# An antibody Fv against a Bacillota single-stranded DNA-binding protein

Target sequence: MNNVCMSGRLAVVPEIKITKSGKEVVNATIAINRNRKDANGARIADFFDFTVWGQTAEYLAKFADKGARIEISGALRQQKYTNVAGQIVYSVYIEVGSLEIIDYKENKENKAESKPASSDGPNYLTGAPVDIPDDGMPF

Starting Fv, heavy (HC) and light (LC) variable domains: VH: QVQLQQSGAELMKPGASVKISCKSTGYTFTSGRMEWIKQRPGHGLEWIGEIFTFNGFANYNEKFKGKATFTADTSSNTAYMQLSSLTFEDSAVYYCARVDYSDTPGSMAYWGQGTSVTVSS VL: DIVMTQSPSSLSASLGGRVTITCKASQDIKDFLGWYQHRPGKGPRLLIHYASILHPGIPSRFSGGGSGRDYSFNISNLEPEDIATYYCLQHLRTSTFGGGTKLEIK

Structure prediction before any mutation:
């Protein structure tokens, strides 16, 4: 069994590319907070690369901006390639089977364009700046 | 193979609402998106909008926001467009078209036969 | 909103001849463009997708090209069945048809 489920924020602007075989794809990254802070008081986040295909790629690209809350499920995939120095490089990404945009409302565009100033703080669709430290872990 | 069968012609009065259906036959209704297109007599094709049938999210031409509403029923493999507050300018042939991501990404490879809506007093 | 300017609005050409239709987008549409044919008495059909890729079953005398904001569509060896109105459609985020080109064969 190879299955991951994650909830986080989109860390890049999603952009559709067309592969050589004519398929639509988006390569993107999900940011997931650990609810911890580093030694400098900055909030710790993990960043995971993911790939969506076809309909899911179009859905993501049409309805989500950078910072949107998303949920993904899929499988971990490994890819191997040889870099220009002749070294074998391994990378891991999530091949997404399903994706949901959590702040999928048309109001996201309205908030960004018509009434962004009426919110009490930053839009909920963007990553927060570093906040108050939770604790100081010696490790 | 995908086939799209639209509901029949409608004769409507101004101010009424009409709901046009587009039934898909073939597999995987939820693996594509449905597009809606208008053509008035003597005019070109005009994109109304689209619906992603797997989750119901719709993307509308700004001109048709408030006029057209899309829904999809996965149990019957049928997409719907409702036109509200009909005026004489809504008299047109309306097409549904399907984007199938396995063959021709992004493009409308399959078209319904068209539904004529006539608004007259 | 992306505006598509399609030229010319009408064409007249001889059998066996060649025509060119152009579409200009108001911004870079990254080859997200299709070409469609609407013959009298028939429904629209897809000819070219992703700016230059011929849809299966479409004769090779149809072709498309261009990039960025500037796209072209060509028909060579014109046949009587090519009498139709032709449209470009951009589909980057929303979709916009060009104004159409009515082709007649004299």
């Amino acid at each position: 069994m190879n299955n991951v489920c994650m909830s986080g924020r989109l860390a890049v602007v999603p952009e559709i590319k067309i592969t050589k075989s004519g398929k639509e794809v988006v390569n993107a990254t999900i940011a997931i907070n650990r609810n911890r802070k580093d030694a400098n008081g900055a909030r710790i986040a993990d960043f995971f690369d993911f790939t969506v295909w076809g309909q899911t790629a179009e859905y993501l690209a049409k309805f989500a901006d950078k910072g949107a809350r998303i949920e993904i499920s899929g499988a971990l995939r490994q890819q191997k390639y040889t870099n220009v120095a002749g070294q074998i490089v391994y990378s891991v990404y999530i091949e997404v089977g399903s994706l949901e945009i959590i702040d999928y409302k048309e109001n996201k565009e309205n908030k960004a364009e018509s009434k962004p100033a009426s919110s009490d703080g930053p839009n909920y669709l963007t990553g927060a700046p570093v906040d108050i430290p939770d604790d100081g872990m010696p490790f | 193979q995908v086939q799209l069968q639209q509901s029949g012609a409608e004769l409507m009065k101004p101010g009424a609402s009409v709901k046009i259906s587009c039934k898909s036959t073939g597999y995987t209704f939820t693996s594509g998106r449905m597009e809606w297109i208008k053509q008035r007599p003597g005019h070109g094709l005009e994109w109304i909008g689209e619906i992603f049938t797997f989750n119901g999210f719709a993307n509308y031409n700004e001109k048709f926001k408030g006029k057209a509403t899309f829904t999809a029923d996965t149990s019957s493999n049928t997409a719907y467009m409702q036109l509200s507050s009909l005026t004489f300018e809504d008299s047109a042939v309306y097409y549904c078209a399907r984007v199938d991501y396995s063959d021709t990404p992004g493009s409308m490879a399959y078209w319904g036969q068209g539904t004529s809506v006539t608004v007259s007093s | 909103d992306i505006v598509m300017t399609q030229s010319p609005s009408s064409l007249s050409a001889s059998l066996g001849g060649r025509v060119t239709i152009t579409c200009k987008a108001s911004q870079d549409i990254k080859d997200f463009l299709g070409w469609y044919q609407h013959r009298p008495g028939k429904g629209p059909r897809l000819l070219i997708h992703y700016a230059s890729i011929l849809h299966p079953g479409i004769p090779s005398r149809f072709s498309g090209g261009g990039s960025g904001r500037d796209y072209s569509f060509n028909i060579s060896n014109l046949e009587p069945e090519d009498i139709a109105t032709y449209y470009c459609l951009q589909h980057l985020r929303t979709s916009t048809f060009g104004g159409g080109t009515k082709l007649e064969i004299k």

The site on this single-stranded DNA-binding protein centers on a helical face bearing Gln55, Glu58, Tyr59, Lys62 and Phe63, and extends to a strand region around Ile18, Gly22 and Glu24. In the starting design, CDR-H2 covers the helix, HC Arg33 forms a salt bridge with target Glu58, and HC Glu50 forms another with target Lys62. CDR-H3 spans both regions, while CDR-L1 and CDR-L2 meet the strand side.

All structures and binding outcomes here come from computation, and none has been measured. Residues are numbered sequentially along each chain. Each step modifies the baseline, the best design so far, and is compared with it.

## CDR-L3, CDR-H3 and the rim of the site

Step 1 is LC Leu92Phe + Arg93Gln. Leu92 only grazes target Lys62, while Arg93 hydrogen-bonds to that lysine, including its backbone. Computed against the baseline, the pair is strongly negative for binding. The variant cannot be placed reliably on the target. Lost hydrogen bonds or crowding by the new ring could be responsible, and the pair is dropped.

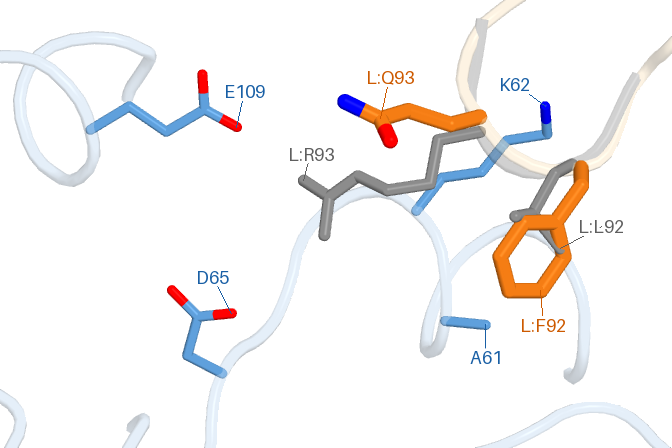
LC Leu92Phe + Arg93Gln laid onto the baseline pose near target Lys62 and Asp65, with old side chains gray, new ones orange and target residues blue. Each close-up shows one of several predicted models, with close polar atoms joined by dashes; only those that persist from model to model count as bonds in the text.

Step 2 is HC Tyr101Trp + LC Leu92Val. Tyr101 lies against target Gly54, Gln55 and Glu58 and hydrogen-bonds to Glu58; Leu92 is marginal, as before. The variant keeps roughly the same predicted affinity. Trp101 retains Gly54 and Gln55 but exchanges Glu58 for target Met137 and Pro138, and Val92 remains peripheral. The added nonpolar contact may offset the missing hydrogen bond. The baseline stands.

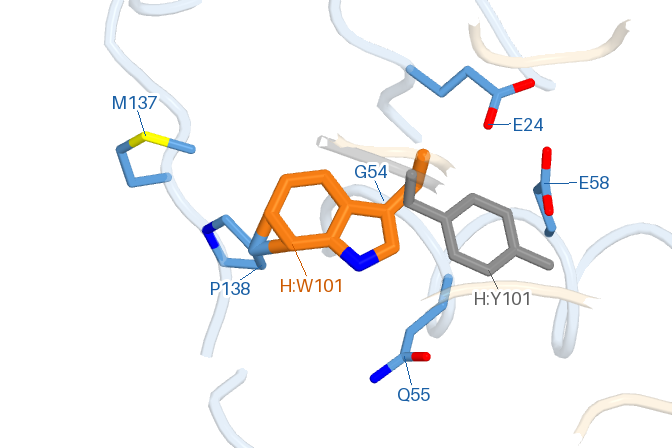
HC Tyr101Trp among target Gly54, Gln55, Glu58, Met137 and Pro138.

Step 3 is HC Ala58Thr + Thr104Lys. Ala58 brushes target Phe63, and Thr104 has no lasting contact. In this binder, the pair sharply reduces modelled binding, and no dependable pose emerges. Such sparse contacts do not explain the loss, though altered loop shape is possible. Neither is kept.

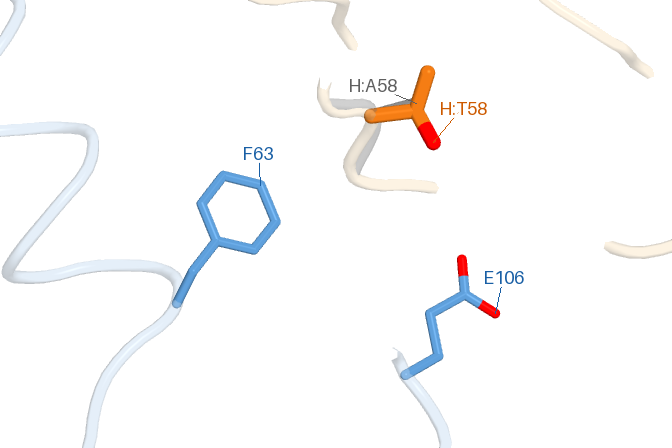
HC Ala58Thr laid onto the baseline pose beside target Phe63 and Glu106.

Step 4 is HC Ser102Thr, at a CDR-H3 residue just within reach of target Lys23. It would seem that this leaves predicted affinity about where it was. Thr102 makes no persistent contact, so the extra methyl group probably has little to act on. Serine stays.

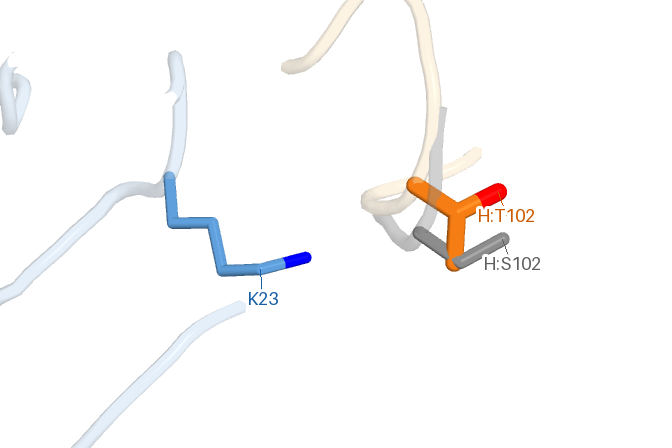
HC Ser102Thr near target Lys23.

## The helical face

Step 5 is HC Phe52Tyr + LC Asp31Lys. Phe52 sits centrally against target Glu58, Tyr59, Lys62 and Phe63, whereas Asp31 has no regular partner. For this variant, the computed affinity improves. The pose shifts, and Tyr52 contacts Gln55, Tyr59 and Phe63 while hydrogen-bonding to Lys62. HC Thr53 and Asn55 gain hydrogen bonds to target Gln55 and Tyr59, respectively, and HC Phe54 reaches target Thr56.

A ring with a polar tip plausibly suits this mixed aromatic and charged surface. Lys31 finds no partner, but the charge reversal could still contribute. Both substitutions enter the baseline.

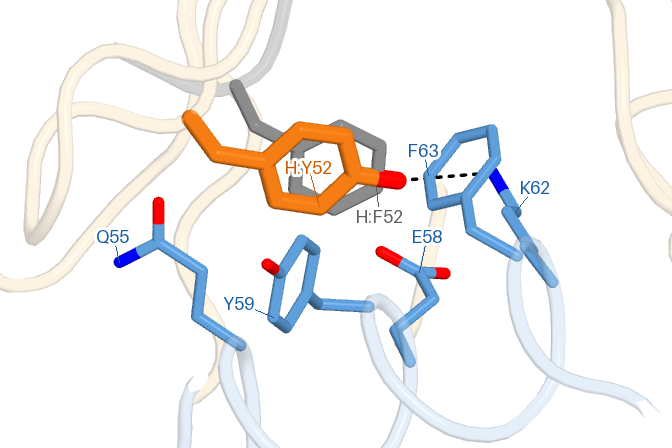
HC Phe52Tyr against target Gln55, Glu58, Tyr59, Lys62 and Phe63.

Step 6 is HC Phe54Glu + LC Arg93Tyr. Phe54 covers target Gln55, Thr56 and Tyr59. Arg93 bonds to the backbone of target Lys62 and lies near the like charge of Lys105. The predicted binding verdict is very unfavorable, with no trustworthy placement of the Fv. A carboxylate is probably a poor replacement for a ring against Tyr59, although Tyr93 may share the blame. The pair is discarded.

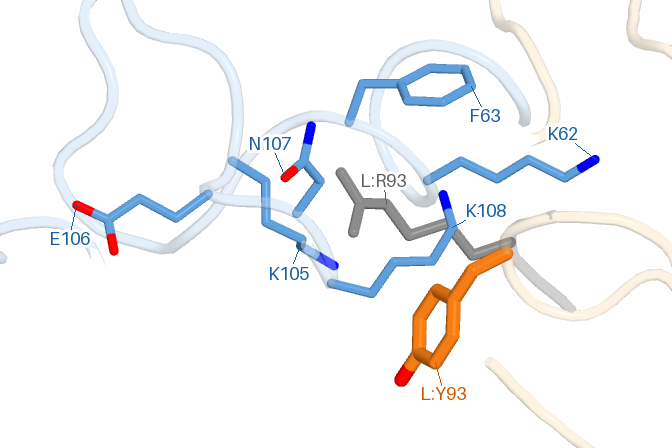
LC Arg93Tyr laid onto the baseline pose near target Lys62, Phe63 and Lys105.

Step 7 is HC Ser31Gln + Arg33Leu. Ser31 skims target Gln55, and Arg33 pairs with Glu58 despite the nearby positive charge of Lys62. Computed against the baseline, the result is heavily negative for binding, and the pose is unresolved. Leucine removes the repulsion but also the salt bridge, which may matter more. The effect of Gln31 cannot be separated, and the baseline is unchanged.

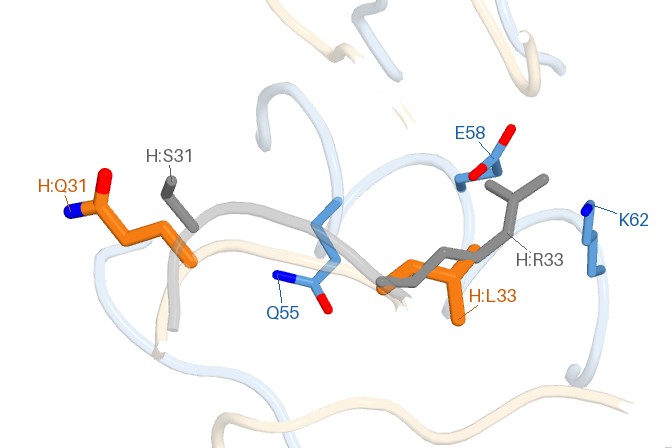
HC Ser31Gln + Arg33Leu laid onto the baseline pose by target Gln55, Glu58 and Lys62.

Step 8 is HC Phe54Gly alone, removing the ring that rests on target Gln55, Thr56 and Tyr59. The variant loses a great deal of predicted affinity and has no reliable pose. This isolates position 54 and suggests that losing the ring could suffice to explain step 6. Glycine may also loosen CDR-H2. Phe54 stays.

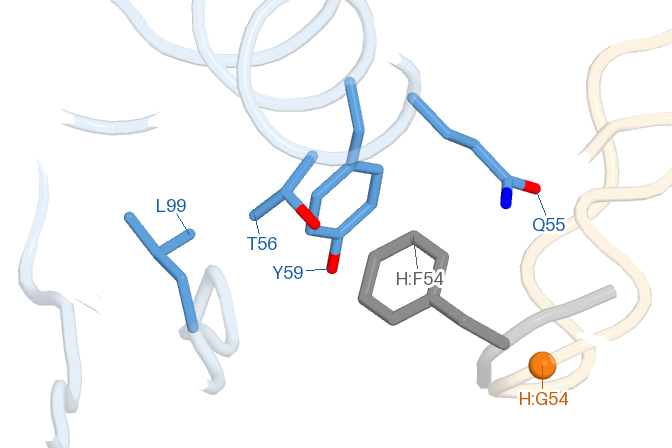
HC Phe54Gly laid onto the baseline pose beside target Gln55, Thr56 and Tyr59.

Step 9 is HC Thr30Leu, at a residue that hydrogen-bonds to target Gln55 through its own backbone. In this binder, leucine reduces modelled binding. The bond survives, but HC Phe54 loses target Thr56 and HC Pro105 loses target Ile18. The cost appears indirect, perhaps arising from how the loops sit together. Threonine is retained.

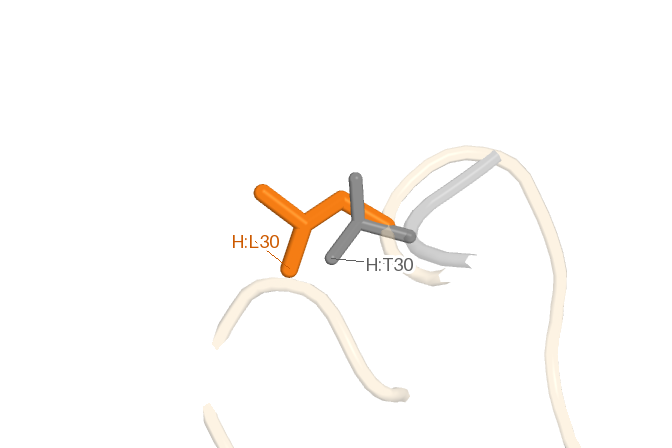
HC Thr30Leu, with no target residue close enough to be drawn.

Step 10 is HC Gly32Arg + Arg33Tyr. Gly32 has only slight contact with target Gln55, and Arg33 supplies the salt bridge to Glu58. It would seem that the pair leaves predicted affinity far lower, with no credible pose. An arginine one position earlier apparently cannot stand in for Arg33, and its bulk may be disruptive where glycine was. Neither is adopted.

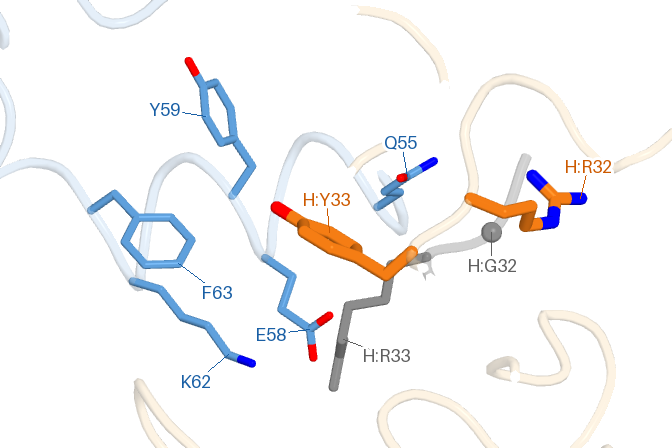
HC Gly32Arg + Arg33Tyr laid onto the baseline pose near target Gln55, Glu58 and Lys62.

Step 11 is HC Tyr101Ile. The tyrosine now contacts target Glu24 as well as Gly54, Gln55 and Glu58, still hydrogen-bonding to Glu58. For this variant, the computed affinity declines. Ile101 hardly reaches Gln55, and HC Thr30, Thr53 and Phe54 lose their contacts with that target residue too. Since tryptophan is tolerated in step 2, a broad aromatic face seems more important than hydrophobicity alone. Tyr101 stays.

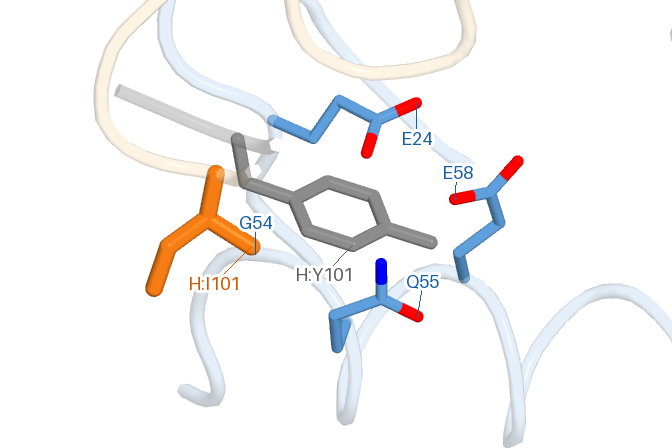
HC Tyr101Ile near target Glu24, Gly54, Gln55 and Glu58.

## The strand region and CDR-H2

Step 12 is HC Pro105Val, where CDR-H3 meets target Ile18, Gly22 and Glu24. The predicted binding verdict is favorable. Valine touches the same residues in a shifted pose, so its contacts alone do not explain the gain. It may preserve a compact nonpolar fit while freeing the backbone from proline's constraint. Val105 joins the baseline.

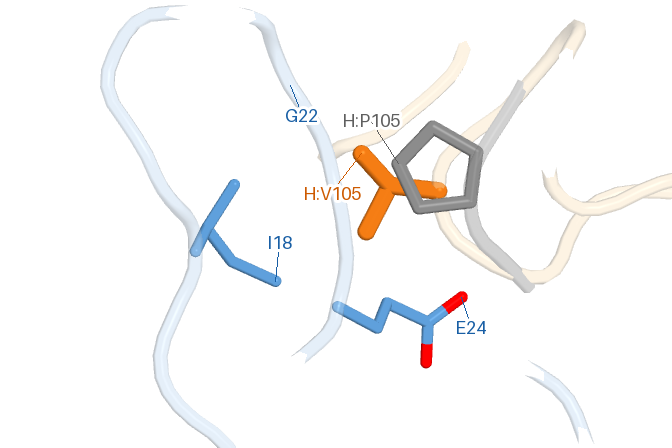
HC Pro105Val by target Ile18, Gly22 and Glu24, with the old binder laid onto the new pose.

Step 13 is HC Tyr52Phe + Val105Pro, restoring two starting residues. Tyr52 contacts target Gln55, Tyr59 and Phe63 and bonds to Lys62, while Val105 meets Ile18, Gly22 and Glu24. Computed against the baseline, the reversal is strongly negative for binding. The pose moves: Phe52 stays on the helix without the hydrogen bond, Pro105 lacks the Ile18 contact, and HC Gly106 loses a backbone hydrogen bond to target Glu24. LC Lys31 alone apparently cannot sustain the earlier gains. Tyr52 and Val105 are kept.

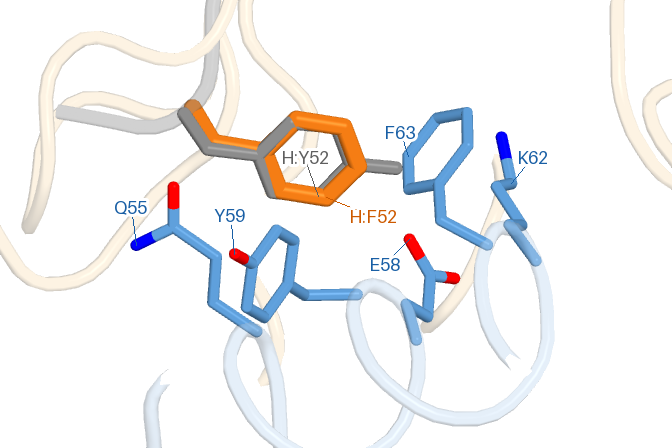
HC Tyr52Phe against target Gln55, Glu58, Tyr59, Lys62 and Phe63.

Step 14 is HC Phe57Ala + LC Tyr50Gly. Phe57 lies against target Tyr59, Phe63 and Tyr104, and Tyr50 against target Ile18. The variant gains predicted affinity. Ala57 still meets Tyr59 and Phe63, while Gly50 has no stable contact.

In the shifted pose, HC Tyr52 gives up target Tyr59 but rests against Lys62 and adds a hydrogen bond to Glu58. LC Lys30 bonds to the backbone of target Ile16, and HC Thr53 loses its bonds to target Gln55. Removing bulk may let the Fv seat better, though neither substitution can be credited alone. Both are carried forward.

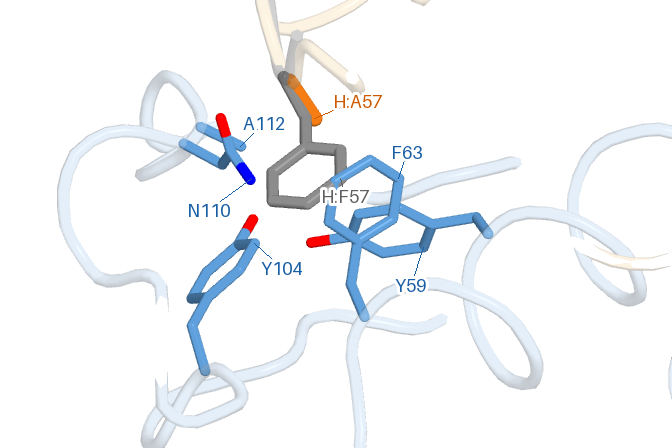
HC Phe57Ala near target Tyr59, Phe63 and Tyr104, with the old binder laid onto the new pose.

Step 15 is HC Tyr52Lys + Tyr101Ser. Both tyrosines contact target Gln55 and hydrogen-bond to Glu58, and Tyr52 also engages Lys62 and Phe63. In this binder, the pair greatly reduces modelled binding, leaving the pose undetermined. Losing both rings probably strips the helix of much of its cover, and the new lysine could repel target Lys62. The baseline stands.

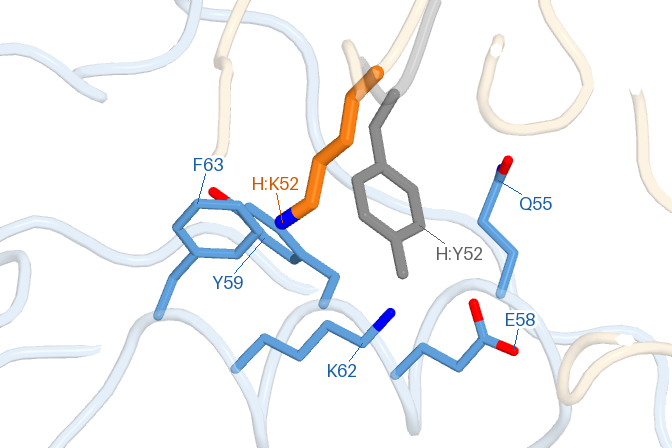
HC Tyr52Lys laid onto the baseline pose among target Glu58, Tyr59, Lys62 and Phe63.

Step 16 is HC Asn55His + LC Arg93Gly. Asn55 hydrogen-bonds to target Tyr59, and Arg93 by now only brushes target Lys62. It would seem that predicted affinity stays about level. The pose shifts, and His55 lies against target Gln55 and Tyr59 as HC Phe54 loses both. HC Asn59 gains a hydrogen bond to target Lys108, and Gly93 remains marginal. The gains and losses may cancel, and Arg93 looks dispensable in this setting. The pair is not adopted.

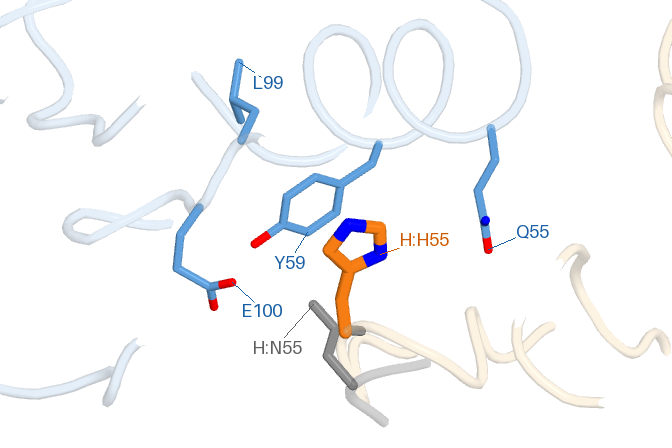
HC Asn55His near target Gln55 and Tyr59, with the old binder laid onto the new pose.

## The resulting Fv

The best design comes from step 14 and carries HC Phe52Tyr + Phe57Ala + Pro105Val and LC Asp31Lys + Tyr50Gly. Its predicted binding is far better than the starting design's, and its interface is modelled with confidence.

Final sequence: VH: QVQLQQSGAELMKPGASVKISCKSTGYTFTSGRMEWIKQRPGHGLEWIGEIYTFNGAANYNEKFKGKATFTADTSSNTAYMQLSSLTFEDSAVYYCARVDYSDTVGSMAYWGQGTSVTVSS VL: DIVMTQSPSSLSASLGGRVTITCKASQDIKKFLGWYQHRPGKGPRLLIHGASILHPGIPSRFSGGGSGRDYSFNISNLEPEDIATYYCLQHLRTSTFGGGTKLEIK

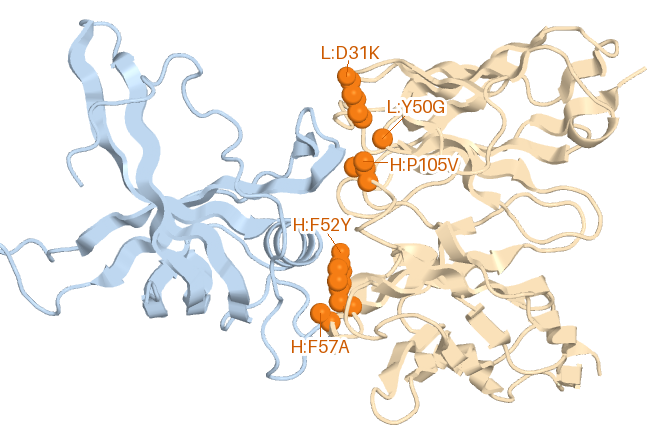
The final complex, with the target pale blue, the binder pale orange and side chains that differ from the start as orange spheres.

## What this target wants

The predictions favor aromatic cover for the target helix, combined with polar partners for its charges. That means tyrosine at HC 52, bonding to target Glu58 and Lys62; phenylalanine at HC 54, over Gln55 and Tyr59; and a large ring at HC 101, preferably tyrosine or tryptophan. They also support keeping HC Arg33 opposite target Glu58, although it is only replaced in pairs. The HC Glu50 salt bridge to target Lys62 persists but is untested.

Toward the strands, the predictions favor valine over proline at HC 105, against target Ile18 and Gly22, with LC Lys30 and Phe32 holding the neighboring surface. Small residues at HC 57 and LC 50 are favored as a pair, so an aromatic contact is not automatically worth keeping.

The models argue against removing the rings at HC 52, 54 or 101, and against leucine at HC 30. Even residues with little direct contact call for care, since changing HC 58 and 104 together leaves no dependable pose.